# An antibody Fv against a Nocardiaceae PqqD family protein

The target was a PqqD family protein from Nocardiaceae, possibly a single domain of it. All structures and binding outcomes here came from computation, and none was measured.

Target sequence: MQLRSQDLAVSQLDDETVLLDLRKSSYISIKGSGVELVRLLSDNRSETDLVSALVAKFDVGEAQAATDVRQFLDGMRDRGLLDE

Starting design: VH: QVQLVQSGAEVKKPGSSVKVSCKASGGSIRKQLISWVRQAPGQGLEWMGWIFPIVGKENYAQKFQGRVIITADESSNTAYMELNSLKSEDTAVYYCAKFARDDDEKPDIGDGEVLGIWGQGTMVTVSS VL: DIVLTQTPLSLPVSLGDQASISCRSSQSLQDSDGDNYVHWYLQKPGQSPKLLIYKNSNKASGVPDRFSGSGSGTDFTLKISRVEAEDLGVYFCSQILSYFRTTFGAGTKLELK

Structure prediction before any mutation:
Amino acid sequence: MQLRSQDLAVSQLDDETVLLDLRKSSYISIKGSGVELVRLLSDNRSETDLVSALVAKFDVGEAQAATDVRQFLDGMRDRGLLDE
Amino acid sequence: QVQLVQSGAEVKKPGSSVKVSCKASGGSIRKQLISWVRQAPGQGLEWMGWIFPIVGKENYAQKFQGRVIITADESSNTAYMELNSLKSEDTAVYYCAKFARDDDEKPDIGDGEVLGIWGQGTMVTVSS
Amino acid sequence: DIVLTQTPLSLPVSLGDQASISCRSSQSLQDSDGDNYVHWYLQKPGQSPKLLIYKNSNKASGVPDRFSGSGSGTDFTLKISRVEAEDLGVYFCSQILSYFRTTFGAGTKLELK
């Protein structure tokens, strides 16, 4: 899975990422570990890749990282922001 | 909460230009999607364009393409709309309005889904 | 551009009447998520437009319960169950379906008979 390639603009700031969805005339601000997940999703990644990256970067347990990744991906899917 | 305060009324001659300001308070203009909308006396609302500085994008209505320039200045926390080659038909109240985000006063409308907060308007009169 | 057609353009009422304002769109305003991206504004004399209803049926903060929005696809209705003096003014429907490109209906003036 990766970020949708069409009609989506990304602006990365220090601790915040803004996703501009031109298709739906909406935008969201992403903070926390989601900033790293959006960065990784510039390329095709598996859910396992994302979980491993959070465990490595944020010193969190694998169960908590898996929960956080699942919640993040569900939110992205609900908004139509992923190509799978 | 973000608020928008616009510059004062202006009287202009045909062929000149006007630049209306829209100063944000309670938040950074950089993080706001600002649309400009005008209303001629006794008429409806007409969208002119938008700017979203944090993403570095702007867009204009076809009717105004080539005559309108929308900009933002982060240092003064102000957006601007400049309309060139003014005609009497450009006599109107000019509004800035912001798209709502989670942190905005305008509420439960999600992350920037509607024009929820409007400036007070700026009357521009074009007469010879 | 998506064209919004409001009817009526003028709606004379007595206080306490029910009012109903129609907005028809040249294209469906329903997105893949099932939401209808029509919004309603009230502009009182000498004031900026104020948001009343967003995404067809959601009241903005502080908007009285007598206001409701309904419809789907291309046909939408704003209803005021019992008109009060503070409700007088011009009502606009609006859409921002894609690319943040906005259009407005021509407006409906709610005024006393």

Residues are numbered sequentially along each chain, not by an antibody scheme.

The starting design sat across the target's strands. Heavy-chain F52, I54, V55 and K57, in CDR-H2, covered target A9, S11, L13, V18, L20 and Y27, while heavy-chain K31 formed a salt bridge with target E16. Alongside, light-chain residues 97 to 100, in CDR-L3, hydrogen-bonded to target S25 through their backbone.

## The strand face around target L20

The first mutant combined heavy-chain F52L and D111M with light-chain F100H. F52 had rested on target V18, L20 and Y27, D111 had grazed Y27, and F100 had covered L20, L22 and S25 to Y27. What followed was a large impairment of predicted binding. No reliable pose emerged. Replacing both phenylalanines may have stripped too much nonpolar contact, though no one change could be blamed.

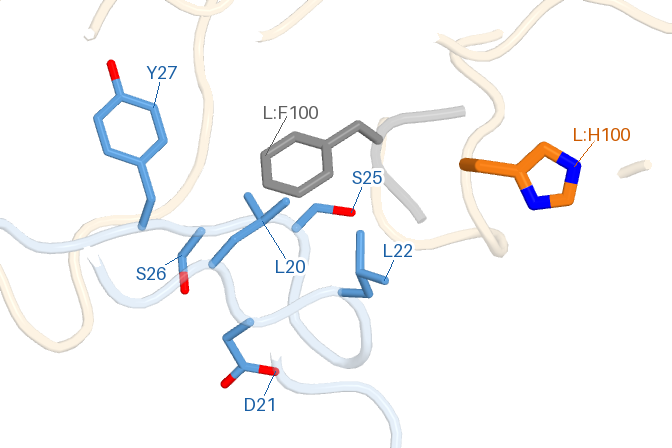
Light-chain F100H, overlaid on the earlier design's pose, near target L20, L22 and Y27, with the old side chain gray, the new one orange and target residues blue. Here and below, any dashes link polar atoms that lie close in one sampled model; the text follows the consensus of the predictions, so the two can differ.

Heavy-chain V55F replaced a valine touching target S11 and L20. With this change, predicted binding got better. The ring also reached target A9, V10 and V18, probably filling a largely nonpolar patch that valine only partly covered. This mutant became the parent sequence.

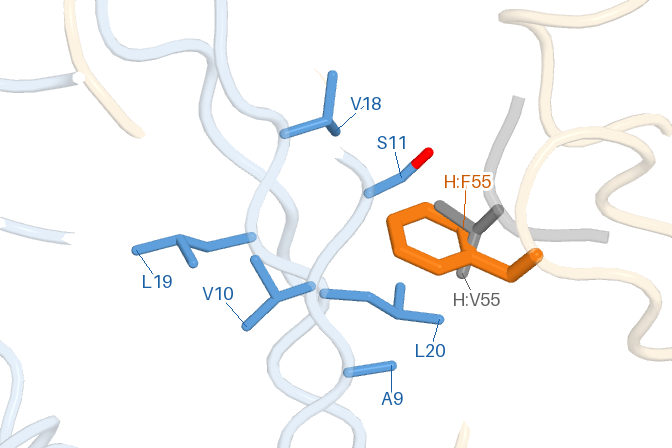
Heavy-chain V55F with target A9, V10, S11, V18 and L20.

Heavy-chain F52Y and F55I altered one ring lying on target L20 and Y27 and another spanning the A9 patch. If both were made, the prediction ran, binding would probably be compromised. Y52 added target V18 and I55 reached the same residues as before, but light-chain hydrogen bonds to target R23 and S25 disappeared. The local contacts did not explain the decline, and the parent sequence stayed.

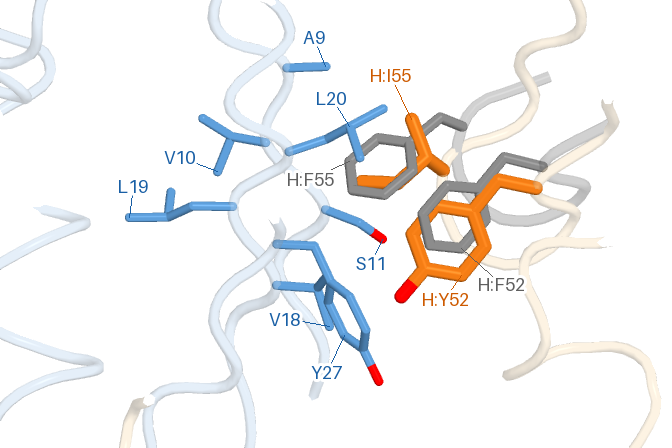
Heavy-chain F55I and F52Y with target A9, V18, L20 and Y27.

Heavy-chain F55N came with light-chain Y99D. F55 had covered the same patch, while Y99 had hydrogen-bonded to target D7 and leaned on D7 and L22. The pair seemed to hurt predicted binding and was dropped. N55 only brushed target A9 and S11, and D99 kept just the backbone bonds. Lost packing, or an acid placed near target D7, could have been responsible.

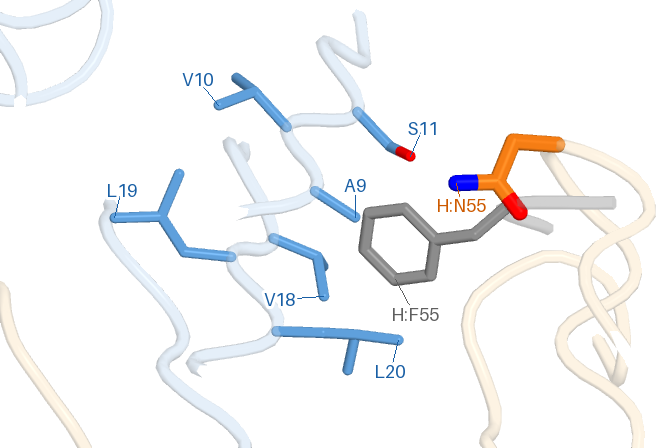
Heavy-chain F55N with target A9, S11, V18 and L20.

## Target L22 to Y27 and the CDR3 loops

Heavy-chain F99N and A100V changed neighbours at target Y27, which F99 had lain against and A100 had skimmed. Judged against the parent sequence, the modelled hold was neither firmer nor looser. N99 kept a backbone hydrogen bond to Y27 without the ring contact, and V100 made no lasting contact, suggesting that these side chains contributed little. Neither change was kept.

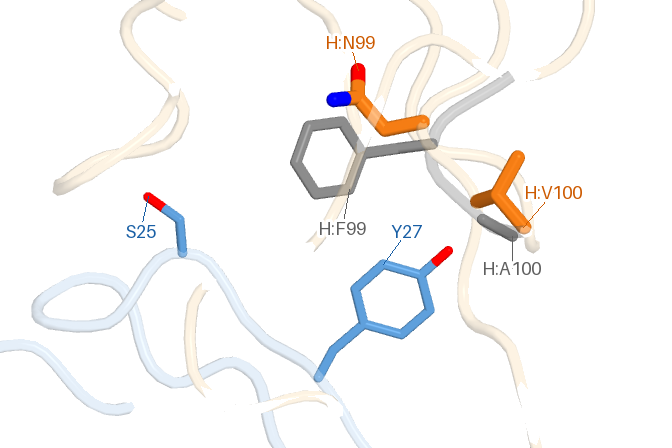
Heavy-chain F99N and A100V with target S25 and Y27.

Light-chain F100K altered the ring that spread from target L20 to Y27. The computed result was a large impairment, and the mutant was discarded. Lysine touched only target L22, and light-chain residues 97, 99 and 100 lost their backbone bonds to S25. A charge on this nonpolar surface probably unseated the loop.

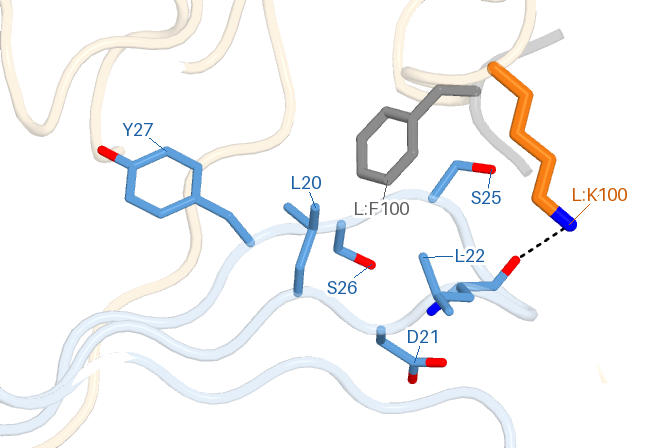
Light-chain F100K with target L20, L22, S25 and Y27.

Heavy-chain F55M joined light-chain Y99F and F100Q, at residues that had covered the target's A9 patch, D7 and L20 respectively. Here predicted binding got much worse, so the parent sequence stood. M55 retained its predecessor's partners, but F99 moved onto target L20 and K24 to Y27, leaving Q100 faintly touching D7 and L22. The loop had apparently shifted to put a nonpolar group back on L20.

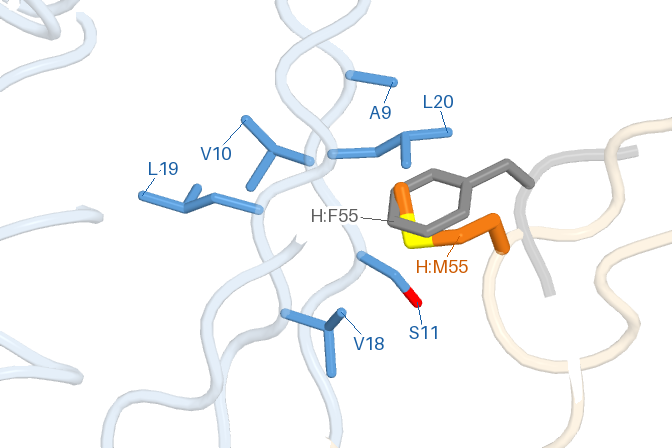
Heavy-chain F55M with target A9, S11, V18 and L20.

Heavy-chain I109T was paired with light-chain S98R. I109 had no persistent contact, while S98 had hydrogen-bonded to target S25 and the backbone of R23. With both made, the model indicated, binding would probably be improved. R98 kept those bonds and also lay against R23, whereas T109 stayed clear of the target. The arginine was the likelier contributor, though never tested alone. Both changes entered the parent sequence.

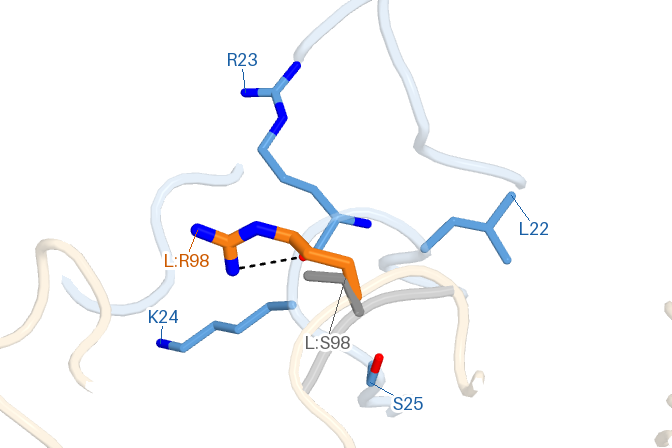
Light-chain S98R with target R23, K24 and S25.

Heavy-chain G112P replaced a glycine that made no regular contact. It seemed not to matter for predicted binding and was left out. Proline merely grazed target S25, presumably adding too little to count.

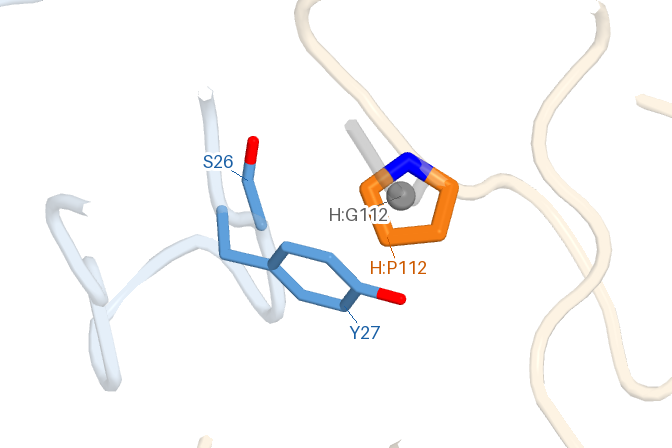
Heavy-chain G112P with target S26 and Y27.

## Target S11 to S25, across both chains

Heavy-chain I54G and F55Y came with light-chain L97F. I54 had touched target S11 and L13, F55 had filled the A9 patch, and L97 had bonded to S25 through its backbone. Against the parent sequence, the predicted hold was looser, and none was retained. G54 hardly reached target S11, Y55 kept only A9 and V10, and F97 lost the S25 bond. Thinner coverage of the strands was a plausible cause.

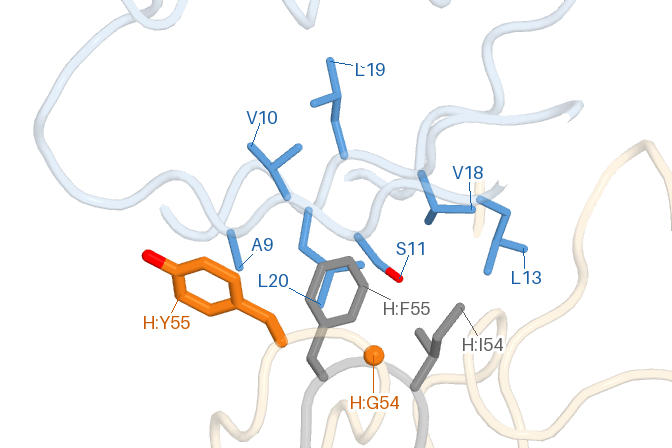
Heavy-chain F55Y and I54G with target A9, V10, S11, L13 and L20.

Heavy-chain G110Y and G112K were combined with light-chain F100L. G110 had skimmed target Y27, G112 had been free of steady contact, and F100 had covered L20, L22 and S25 to Y27. The predicted effect was enhanced binding, making this the parent sequence. Y110 still only skimmed Y27, but K112 lay against target K24 and hydrogen-bonded to its backbone. L100 held L20 and S25, and heavy-chain F55 extended to L19 and Y27. Credit could not be divided, but leucine apparently preserved enough nonpolar contact.

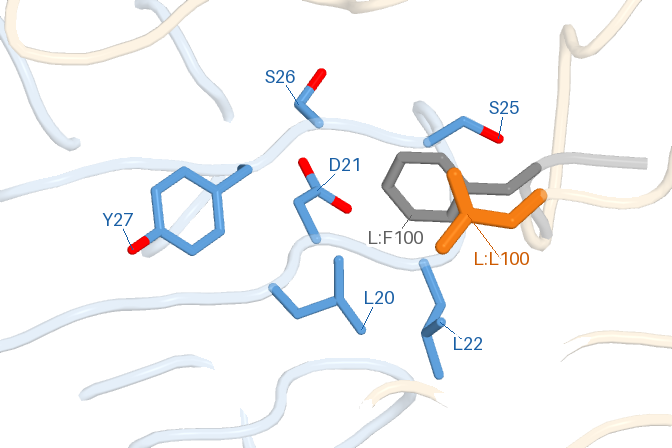
Light-chain F100L with target L20, L22, S25 and Y27.

## Target D7 and S25 beside CDR-L3

Heavy-chain K112L and light-chain Y99G replaced the lysine at target K24 and the tyrosine at D7 and L22. For this pair, computed binding got far worse, and both were rejected. L112 moved to target S25 and Y27, while G99 kept only its backbone bond to L22. New heavy-chain bonds to target S26 and S29 apparently could not compensate.

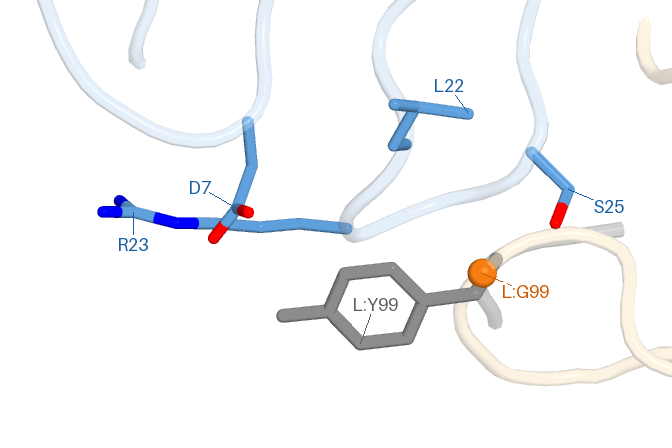
Light-chain Y99G with target D7, L22, R23 and S25.

Light-chain Y99G, removing the same tyrosine, next accompanied heavy-chain D102R and D108G, at aspartates without stable contacts. With all three, binding was expected to be compromised, so the parent sequence remained. R102 stayed off the target and G108 brushed target I28 and S29. G99 kept both backbone bonds but lost target D7, the likeliest cost.

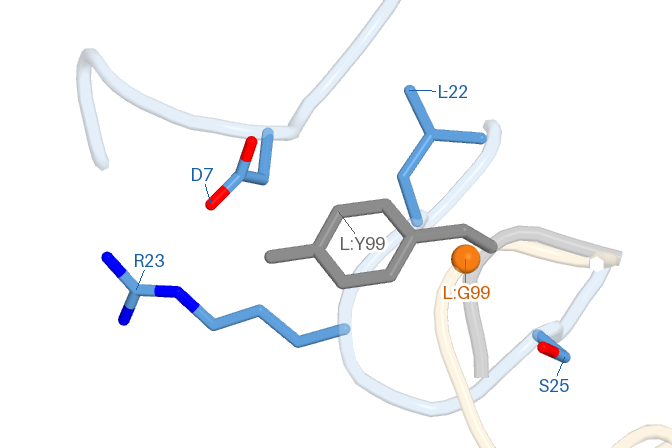
Light-chain Y99G with target D7, L22 and S25.

Light-chain Y99G alone took away the ring that had met target D7 and L22. It seemed to hurt modelled binding and was not adopted. The backbone bonds survived, pointing to the side chain's own packing and hydrogen bond, although glycine's flexibility may also have mattered. The steeper fall alongside heavy-chain K112L suggested that the lysine contributed too.

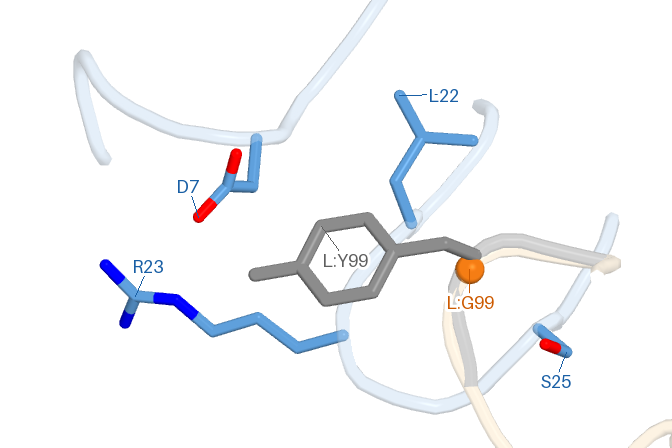
Light-chain Y99G beside target D7, L22, R23 and S25.

Light-chain I96D changed a residue whose backbone bonded to target S25. Compared with the parent sequence, its predicted hold was looser, and it was set aside. D96 kept that bond, but light-chain R98 lost its own to S25, perhaps because the aspartate disturbed the loop's shape.

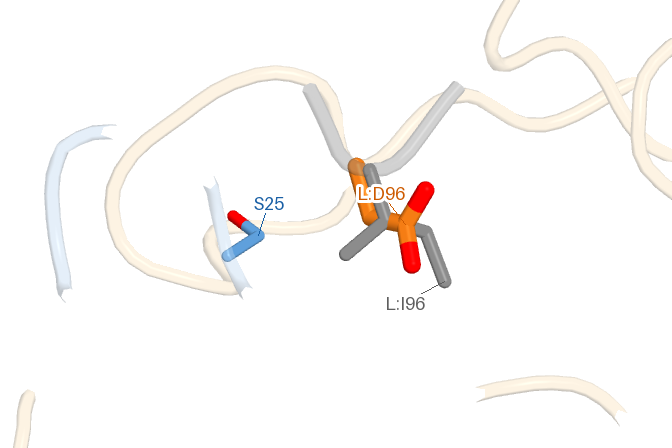
Light-chain I96D with target S25.

## What the target wants

The best design carried heavy-chain V55F, I109T, G110Y and G112K with light-chain S98R and F100L. It was predicted to bind far better than the start, through a confidently modelled interface.

Final design: VH: QVQLVQSGAEVKKPGSSVKVSCKASGGSIRKQLISWVRQAPGQGLEWMGWIFPIFGKENYAQKFQGRVIITADESSNTAYMELNSLKSEDTAVYYCAKFARDDDEKPDTYDKEVLGIWGQGTMVTVSS VL: DIVLTQTPLSLPVSLGDQASISCRSSQSLQDSDGDNYVHWYLQKPGQSPKLLIYKNSNKASGVPDRFSGSGSGTDFTLKISRVEAEDLGVYFCSQILRYLRTTFGAGTKLELK

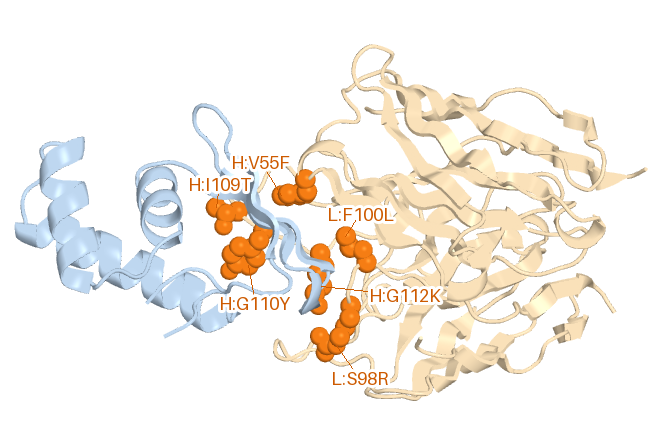
The final complex, with the target pale blue, the binder pale orange and side chains that differ from the start as orange spheres.

The predictions favored nonpolar cover on the target's strands, with phenylalanine at heavy-chain 55 over A9, V18 and L20, flanked by F52 and I54. In the light chain they favored tyrosine at 99 against target D7 and L22, leucine or phenylalanine at 100 on L20, and a loop backbone placed to hydrogen-bond with S25. Long side chains reaching the backbone of target R23 and K24, light-chain R98 and heavy-chain K112, also appeared useful, though both arrived with other changes.

The clearest changes to avoid were lysine at light-chain 100, glycine at 99 and aspartate at 96. Polar residues at light-chain 100 and replacements for heavy-chain F55 also fared poorly in predictions, but only in combinations that left their individual costs uncertain.